The binder covers a broad stretch of an ester cyclase from Haloferacaceae: a face of beta strands mixing hydrophobic and charged side chains, together with nearby loops and a short helix. It is a helical minibinder of 86 residues.

Target sequence: MTETTVTKHEQAMSDYLALWHGEFSKIDVLSDSFVAYEPSAPGGEVRGPDAFEAYVRQLRTAFPDFTITPEAALEGEEIVMTEWTGTGTHEGEFNGLSPTGRTFEHRGMSKFVIEDGEIQEERMYYDPREIAEQLGFLEE

Starting binder: MRSPEDIWEERLREFRKAVEERLSNPDLSPKEKQEILDEEFEEMDEFQRERQEEFFEDFMRNRGNPFGDAFLSFFFSEEEIERLFR

Predicted starting complex, target first:
């Protein structure tokens, strides 16, 4: 129920979530200078709408069922904080690695900077070890 | 040893408690709320960096494992890998 506290930026946040689920017709919600600080991306960041779309397409190739479920949100004047759950199943090939069939489920948090209905920045906070362990990449 | 999920759950609870306590004043303007969130996120930024550095070090300990090596590029750029191996 606390998820209904985002009202000023509701449309931008809805459009952004759609991008993660593969609805790239919503790409204009991202400013041209958009940056996602994504712990799992090479270099820890993805700059610009085109690179973001390419990144999400690659992610969804490896994890076709990748899903972000919003859990909570708080809103400031030009900032939105969210909590979310991310899930996916490794059923696609990635960088030559055959799919393992393993699933992941992890929780994280994001800080968004939104100006005039366009998202300028997302910074994600989650532990990438959690995903790697669930997918079997840290077995000793 | 605590699992990664336990560590994140604890830190997230601490963050939520601090934010809820500091944002409890109903007279805060949206700008004042944003300033408080910015301050709290500074601590989360450091926590995130430390967790990623620790993860990278543990992942590199599995170097030579075919699955570990194949997944290095999934999480890190070639430049990051080269910097950490200097």
């Amino acid at each position: 129920m606390t998820e209904t506290t985002v009202t000023k930026h509701e449309q931008a946040m809805s459009d952004y979530l759609a991008l993660w689920h593969g609805e790239f017709s919503k790409i204009d919600v991202l400013s041209d200078s958009f940056v996602a600080y994504e712990p799992s991306a090479p270099g820890g960041e993805v700059r610009g709408p085109d690179a973001f779309e390419a990144y999400v397409r690659q992610l969804r190739t490896a994890f076709p069922d990748f899903t972000i479920t919003p859990e909570a949100a708080l809103e400031g004047e030009e900032i939105v904080m969210t909590e979310w759950t991310g899930t996916g199943t490794h059923e696609g090939e990635f960088n030559g690695l055959s799919p393992t069939g393993r699933t992941f489920e992890h929780r994280g948090m994001s800080k968004f900077v939104i100006e005039d209905g366009e998202i300028q920045e997302e910074r994600m906070y989650y532990d990438p070890r959690e995903i790697a362990e669930q997918l079997g990449f840290l077995e000793e | 040893m605590r699992s990664p999920e336990d560590i994140w759950e604890e830190r997230l609870r601490e963050f939520r408690k601090a934010v809820e306590e500091r944002l409890s004043n109903p007279d805060l303007s949206p700008k004042e709320k944003q300033e408080i969130l910015d301050e709290e996120f500074e601590e989360m930024d450091e926590f995130q960096r430390e967790r990623q550095e620790e993860f990278f070090e543990d992942f590199m300990r599995n170097r030579g494992n075919p699955f570990g090596d194949a997944f290095l590029s999934f999480f890190f750029s070639e430049e990051e890998i080269e910097r950490l191996f200097r």

All structures and changes in binding here are computed, not measured. Each mutant carries several substitutions in the binder and is compared with the baseline, the best design so far.

Problem: Would you expect Gln48Met + Phe59Tyr to loosen the binder's hold?

Solution: No, the predicted hold is about the same, so the baseline stays. In the binder's second helix, Met48 still lies against the target's Tyr125 but gives up glutamine's hydrogen bond to the Tyr126 backbone, packing against that residue instead. Tyr59 loses touch with the target's Leu138. New contacts elsewhere may offset these losses.

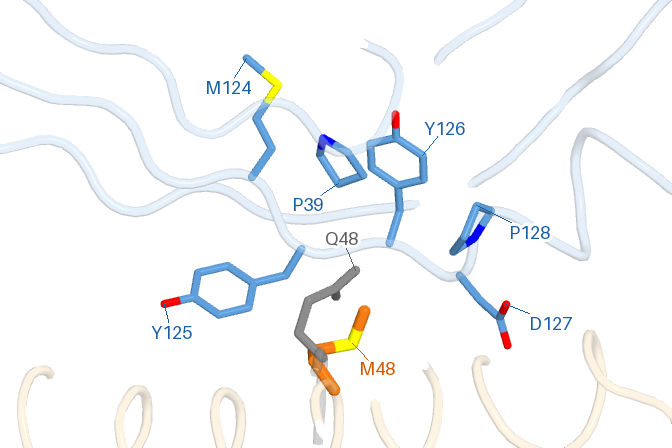
Gln48Met near the target's Tyr125 and Tyr126, with the old side chain gray, the new one orange and target residues blue. Here and below, any dashes link polar atoms that lie close in one sampled model; the text follows the consensus of the predictions, so the two can differ.

Problem: What would you expect from Pro4Ala + Phe74Arg?

Solution: Roughly unchanged predicted binding, and the baseline stands. Ala4, early in the first helix, meets the target's Arg129 as proline does. In the third helix, Arg74 keeps the aromatic ring's contact with the target's Phe94 but not with Phe63.

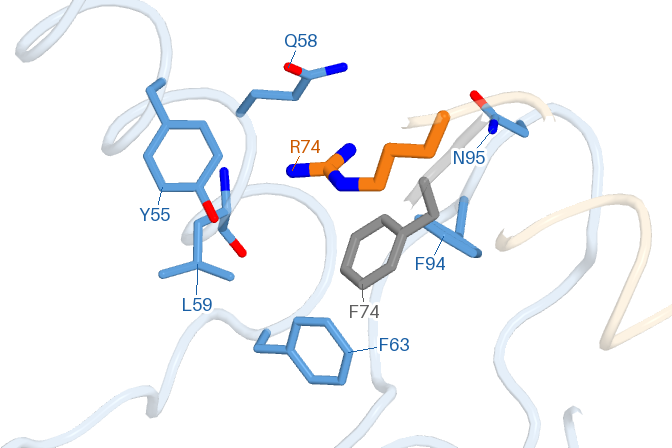
Phe74Arg near the target's Phe63 and Phe94.

Problem: After Arg16Lys + Pro30Leu + Lys31Met + Gln34His, does binding go down?

Solution: Yes, predicted binding falls, and the mutant is dropped. Lys16 preserves the salt bridge to the target's Glu83. The likelier trouble is at the start of the second helix, where Pro30 and Gln34 hydrogen-bond to the backbone of the target's Glu77 and Glu78. Leu30, Met31 and His34 make no lasting contact with the target.

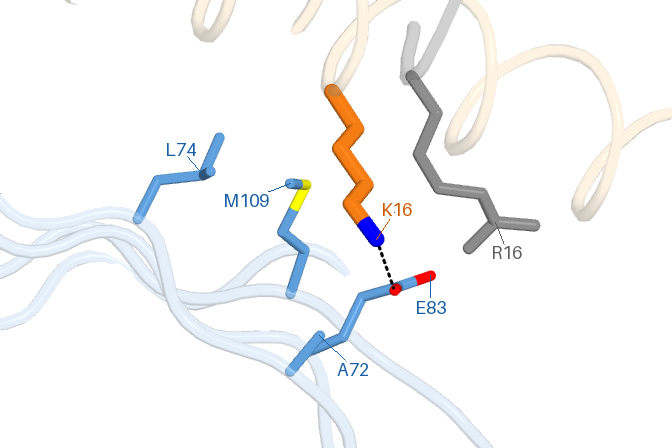
Arg16Lys near the target's Glu83 and Met109.

Problem: Would Leu37His + Arg51His + Glu54Asn + Phe71Gly weaken the grip?

Solution: Yes, the predicted grip is far weaker, and the baseline stays. No reliable bound structure emerges, so we can only consider what is removed. Binder residues Leu37 and Phe71 normally rest on the target's Ile79 and Phe137, while Arg51 and Glu54 form salt bridges with its Asp127 and Arg129. No single substitution can be blamed.

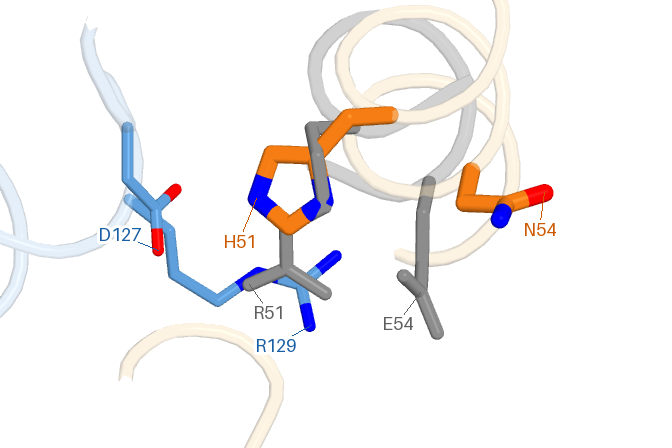
Arg51His + Glu54Asn near the target's Asp127 and Arg129.

Problem: What should happen with Pro4Asp + Asn62Ile?

Solution: Expect about the same binding, with no change of baseline. Asp4 adds a salt bridge to the target's Arg129, and Ile62 settles against its Leu138, which asparagine only grazes. Both look like sensible pairings, yet they bring no clear gain.

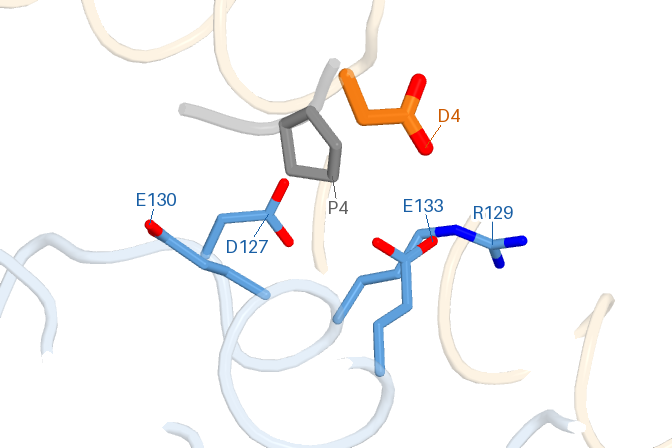
Pro4Asp near the target's Arg129.

Problem: Does binding drop after Asp45Phe + Asn62Phe?

Solution: Yes, predicted binding drops sharply, and the mutant is discarded. The model cannot place it with confidence. In the baseline, Asp45 in the second helix hydrogen-bonds to the target's Tyr125, which a phenylalanine side chain cannot do. That is a plausible cause, though a bulky ring at binder position 62 could also contribute.

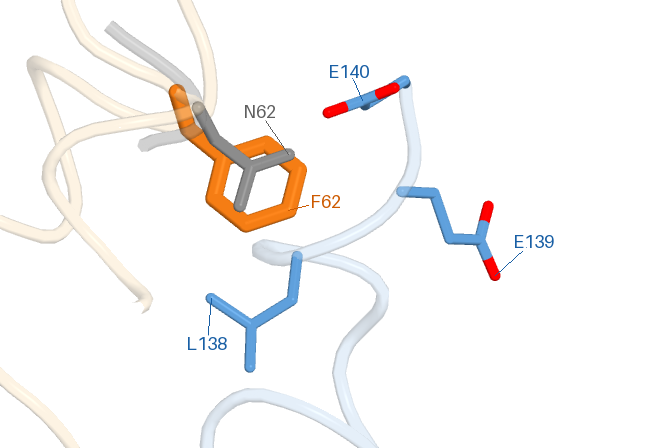
Asn62Phe near the target's Leu138 and Glu139.

Problem: Would you expect Pro30Ile + Lys31His + Phe41Lys + Glu80Ser to loosen the hold?

Solution: Yes, the modelled hold is far looser, with no dependable bound structure, so we keep the baseline. The binder's Phe41 normally sits on the target's Met81, Lys111 and Tyr125. Lysine would bring a positive charge to that largely hydrophobic spot, beside another lysine. Losing Pro30 at the target's Glu77 may hurt too, whereas the binder's Lys31 and Glu80 have little contact to lose.

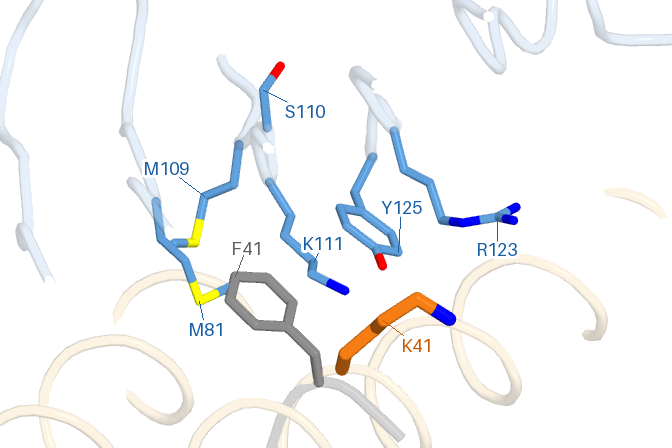
Phe41Lys near the target's Met81, Lys111 and Tyr125.

Problem: What would you expect if Leu12Met + Gln34Asp were applied?

Solution: Much stronger predicted binding, and this mutant becomes the baseline. Met12, in the first helix, keeps leucine's contact with the target's Met109 and adds Gly108. Where Gln34 bonds to the backbone of the target's Glu78, Asp34 bonds along Glu77, Glu78 and Ile79. A short carboxylate is well suited to accepting hydrogen bonds from a loop's backbone amides, which may outweigh the nearby negative charge of Glu78.

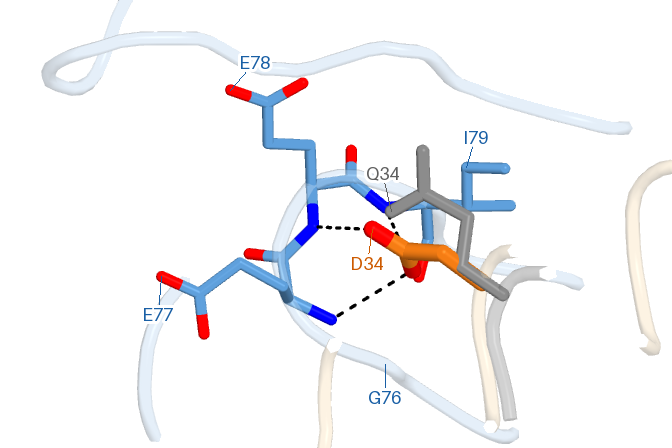
Gln34Asp beside the target's Gly76, Glu77, Glu78 and Ile79.

Problem: After Asn62Gln + Ser73Gly, does binding go down?

Solution: No, it stays about level in the prediction, and the baseline holds. Gln62, late in the second helix, reproduces asparagine's contacts with the target's Leu138 and Glu139, including a hydrogen bond to the latter's backbone. Binder position 73 only brushes the target with either residue.

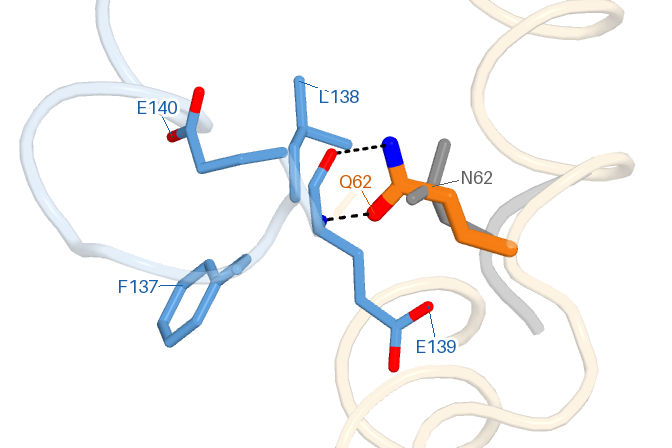
Asn62Gln near the target's Leu138 and Glu139.

Problem: Would Lys31Gln + Asn65Ile loosen the hold?

Solution: No, the computed hold hardly changes, and neither substitution is kept. The binder's Lys31 and its loop residue Asn65 merely skim the target's Glu77 and Glu139, and their replacements make no stable contact. Both positions appear peripheral.

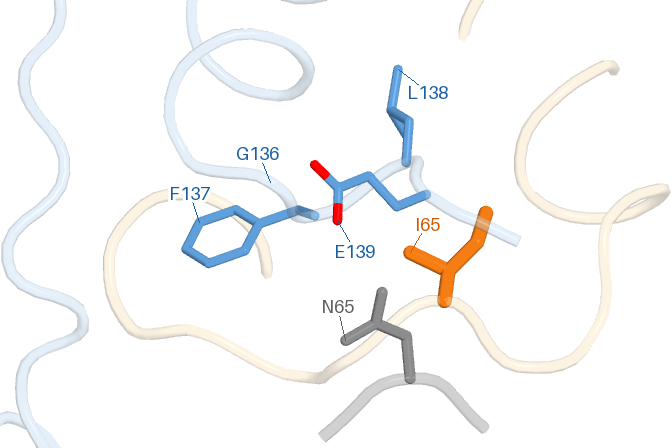
Asn65Ile near the target's Glu139.

Problem: What should Phe67Gln + Ala70Val do?

Solution: Expect roughly unchanged binding, leaving the baseline in place. Phe67, in a binder loop, leans on the target's Leu97 and Phe137, while Gln67 scarcely reaches them. Val70 retains alanine's contact with Leu97. The ring seems dispensable, at least with valine close by.

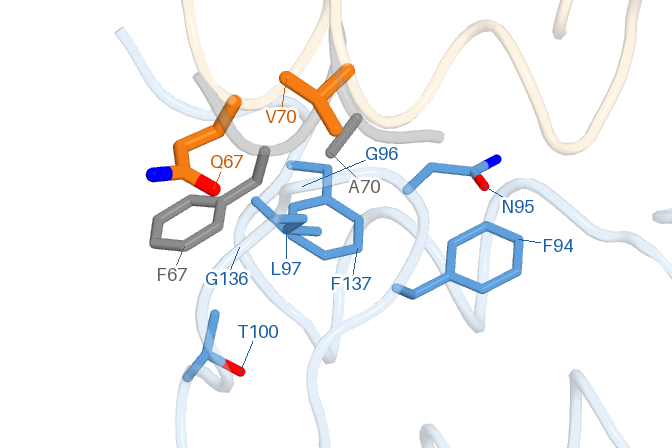
Phe67Gln + Ala70Val near the target's Leu97 and Phe137.

Problem: Does binding fall after Glu5Arg + Trp8Met + Arg63Tyr + Ser73Gly?

Solution: No, predicted binding rises, and this mutant is the new baseline. In the first helix, Glu5 sits beside a like charge, the target's Glu130. Arg5 turns that into a salt bridge and also hydrogen-bonds to the target's Glu105 backbone. Met8 keeps tryptophan's contacts with the target's Tyr125 and Tyr126 but not Asp127, while the binder's Tyr63 and Gly73 touch little or nothing. The charge reversal is an appealing explanation, although it is not tested alone.

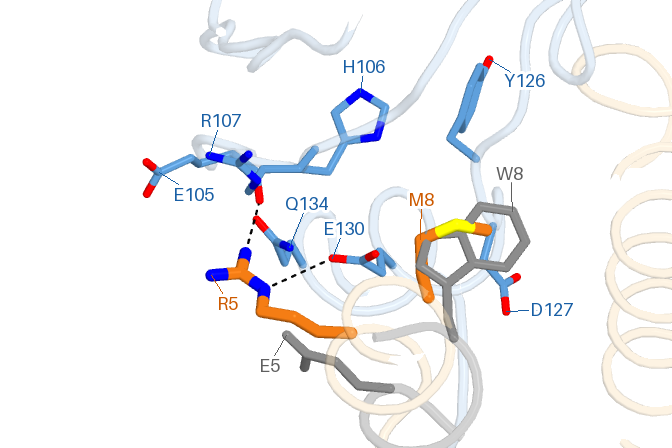
Trp8Met + Glu5Arg near the target's Glu105, Tyr126 and Glu130.

Problem: Would you expect Met12Tyr + Phe41Glu + Phe59Arg + Phe75Met to weaken the grip?

Solution: Yes, the predicted grip is far weaker, and the mutant is set aside. Glu41 gains salt bridges with the target's Lys111 and Arg123 and a hydrogen bond to Tyr125, but abandons Met81, Met109 and Ser110. Tyr12 adds hydrogen bonds to the target's backbone, while Arg59 slips off its Leu138 and Met75 loses its Ser40 and Ala132. The new polar bonds apparently cannot repay the packing lost with these phenylalanines.

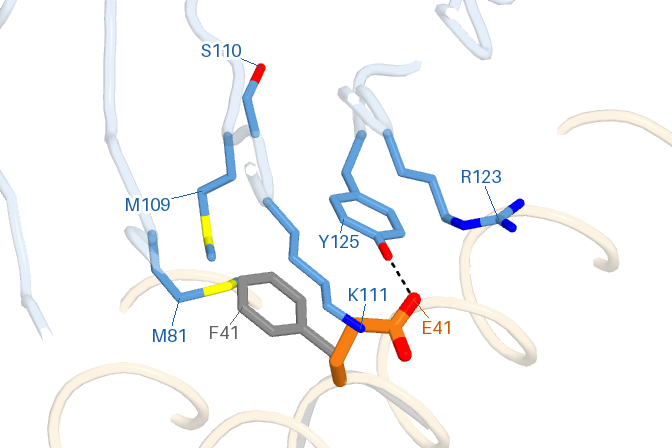
Phe41Glu among the target's Met81, Met109, Lys111, Arg123 and Tyr125.

Problem: What would you expect from Met44Pro + Phe74Tyr?

Solution: Weaker predicted binding, so the baseline remains. Pro44 still touches the target's Tyr125 and adds Met109, but proline lacks the backbone hydrogen a helix needs and may distort the second helix. Further along it, Glu54 loses its salt bridge to the target's Arg129. Meanwhile, Tyr74 leaves the target's Phe94 for Asn95 and a hydrogen bond to Gln58.

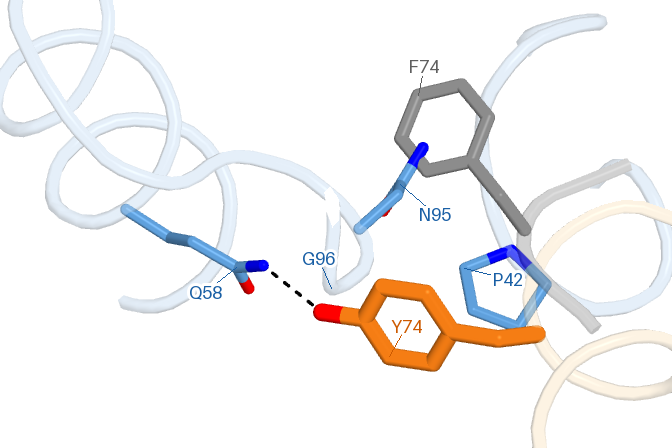
Phe74Tyr near the target's Gln58 and Asn95, with the old binder laid onto the new pose.

Problem: After Met12Leu + Gln52Met, does binding go down?

Solution: No, it is predicted to stay about level, and the baseline is retained. Leu12 covers the target's Arg107, Gly108 and Met109 as methionine does, missing only Glu83. Met52 sits against the target's Pro39 and Pro128, just like glutamine. Since restoring leucine seems to cost little, Asp34 probably supplies most of the earlier gain from Leu12Met + Gln34Asp.

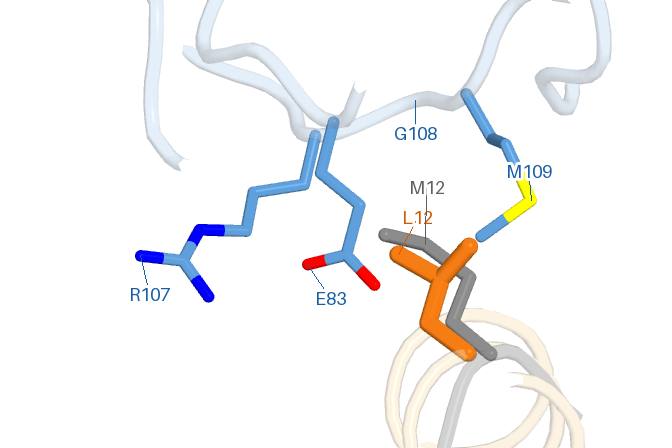
Met12Leu near the target's Glu83, Arg107, Gly108 and Met109.

Problem: Would Gln48Asn + Phe76Leu loosen the hold?

Solution: Yes, the modelled hold loosens, and the mutant is dropped. The shorter Asn48 stays on the target's Tyr125 but loses the hydrogen bond to the Tyr126 backbone. Met48 also lacks that bond in a mutant that holds level, so reach and packing may matter more than the bond itself. Binder residue 76 has only glancing contacts either way, though its substitution could still contribute.

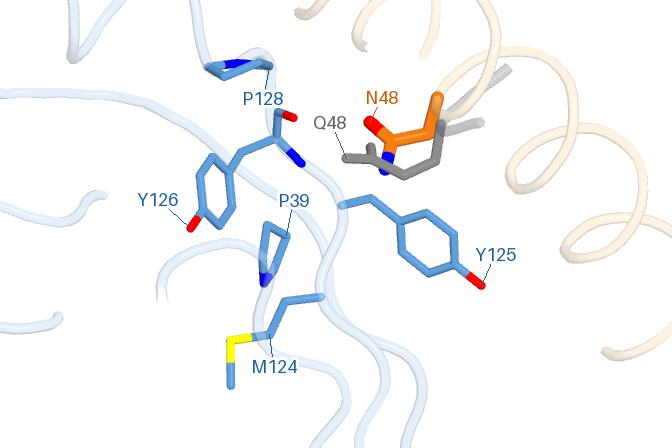
Gln48Asn near the target's Tyr125 and Tyr126.

Problem: What would you expect from Pro4Ala + Phe74Arg on the current baseline?

Solution: Stronger predicted binding this time, and the mutant becomes the baseline. Ala4 still meets the target's Arg129, while Arg74 leaves Phe94 and only grazes Pro42 and Gly43. These contacts do not explain the gain. It may come from shifts elsewhere: the binder's Tyr63 now packs against the target's Phe137 and bonds to its backbone, and Arg51 forms a salt bridge with the target's Asp127, although some other contacts vanish.

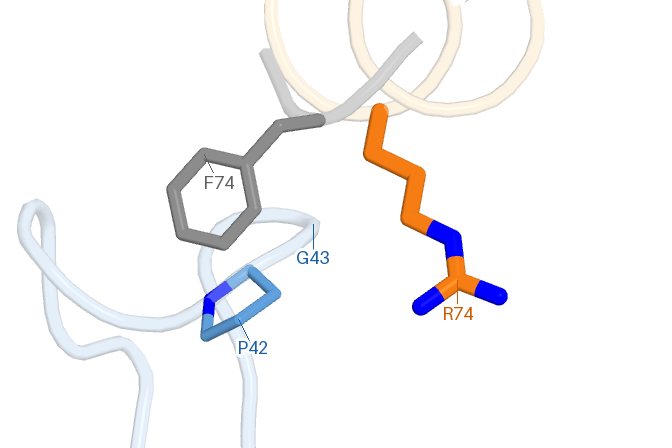
Phe74Arg near the target's Pro42 and Gly43, with the old binder laid onto the new pose.

Problem: Does binding drop after Val19Ala + Asn62Gln?

Solution: No, predicted binding stays about level, as does our choice of baseline. Position 19, in the first helix, hardly reaches the target's Leu74 with either residue. Gln62 gains packing on the target's Leu138 and Glu139 and a bond to the latter's backbone, without evident benefit.

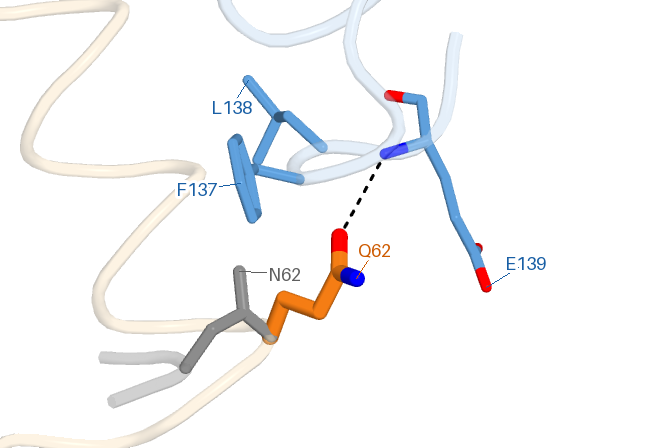
Asn62Gln near the target's Leu138 and Glu139.

Problem: Would you expect Asp45Glu + Phe71Lys to loosen the hold?

Solution: No, the predicted hold is much the same, and the baseline stays. Glu45 preserves the hydrogen bond to the target's Tyr125 and adds a salt bridge with Arg123, so either acid seems to suit this spot. The binder's Phe71 has no persistent contact in this baseline, and Lys71 picks up the target's Pro42.

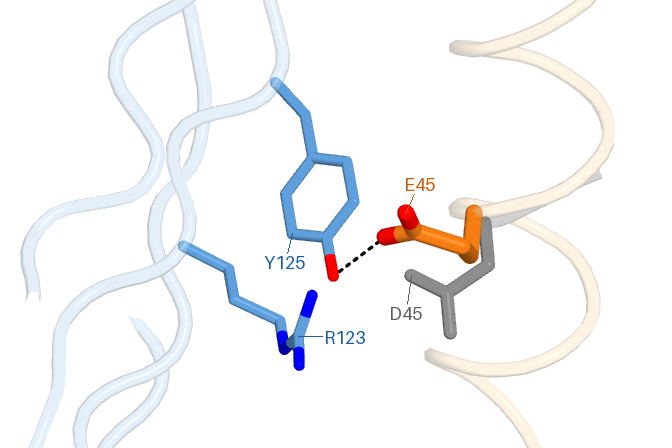
Asp45Glu near the target's Arg123 and Tyr125.

The best design overall carries Pro4Ala + Glu5Arg + Trp8Met + Leu12Met + Gln34Asp + Arg63Tyr + Ser73Gly + Phe74Arg. It is predicted to bind far better than the starting binder, with a confidently modelled interface.

Final sequence: MRSARDIMEERMREFRKAVEERLSNPDLSPKEKDEILDEEFEEMDEFQRERQEEFFEDFMRNYGNPFGDAFLGRFFSEEEIERLFR

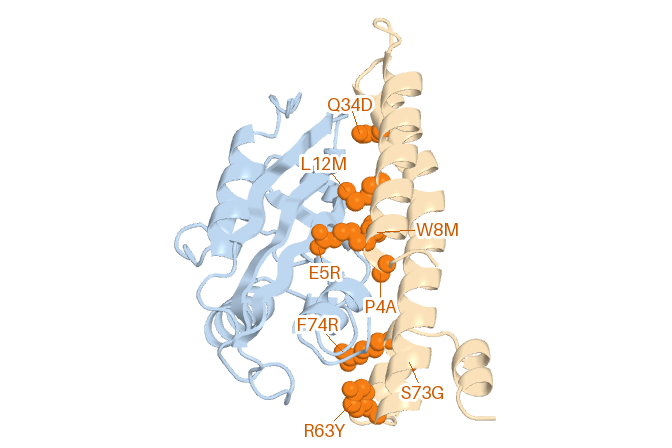
The whole final complex, with the target pale blue, the binder pale orange and side chains that differ from the start as orange spheres.

So what does this target want? The predictions favor hydrophobic cover for its strand face. Binder residues Phe15 and Phe41 lie over the target's Met81 and Met109, Leu37 meets Ile79, and methionine or leucine serves at position 12. Met8, Phe41 and Met44 gather around the target's Tyr125, joined by an acid at 45 and a long side chain, glutamine or methionine, at 48. Further along, the binder's Phe55 rests on the target's Pro128 and Ala132, and Tyr63 on its Phe137.

Around that core, the predictions favor well-placed polar groups, especially Asp34, with Pro30 nearby, against the backbone of the target's Glu77 loop. Complementary charges complete the fit: binder Arg5 with target Glu105 and Glu130, Arg16 with Glu83, Asp38 with Lys111, Arg51 with Asp127, and Asp58 with Arg129.

The mutants that fare worse suggest avoiding a charge at binder position 41, phenylalanine at 45, proline at 44, a shortened side chain at 48, and disruption of the Pro30 and Asp34 region, though each such change comes with others. Extra contacts at the rim, such as those at position 62, bring little predicted gain, and a pair of substitutions that is neutral on one baseline can help on another.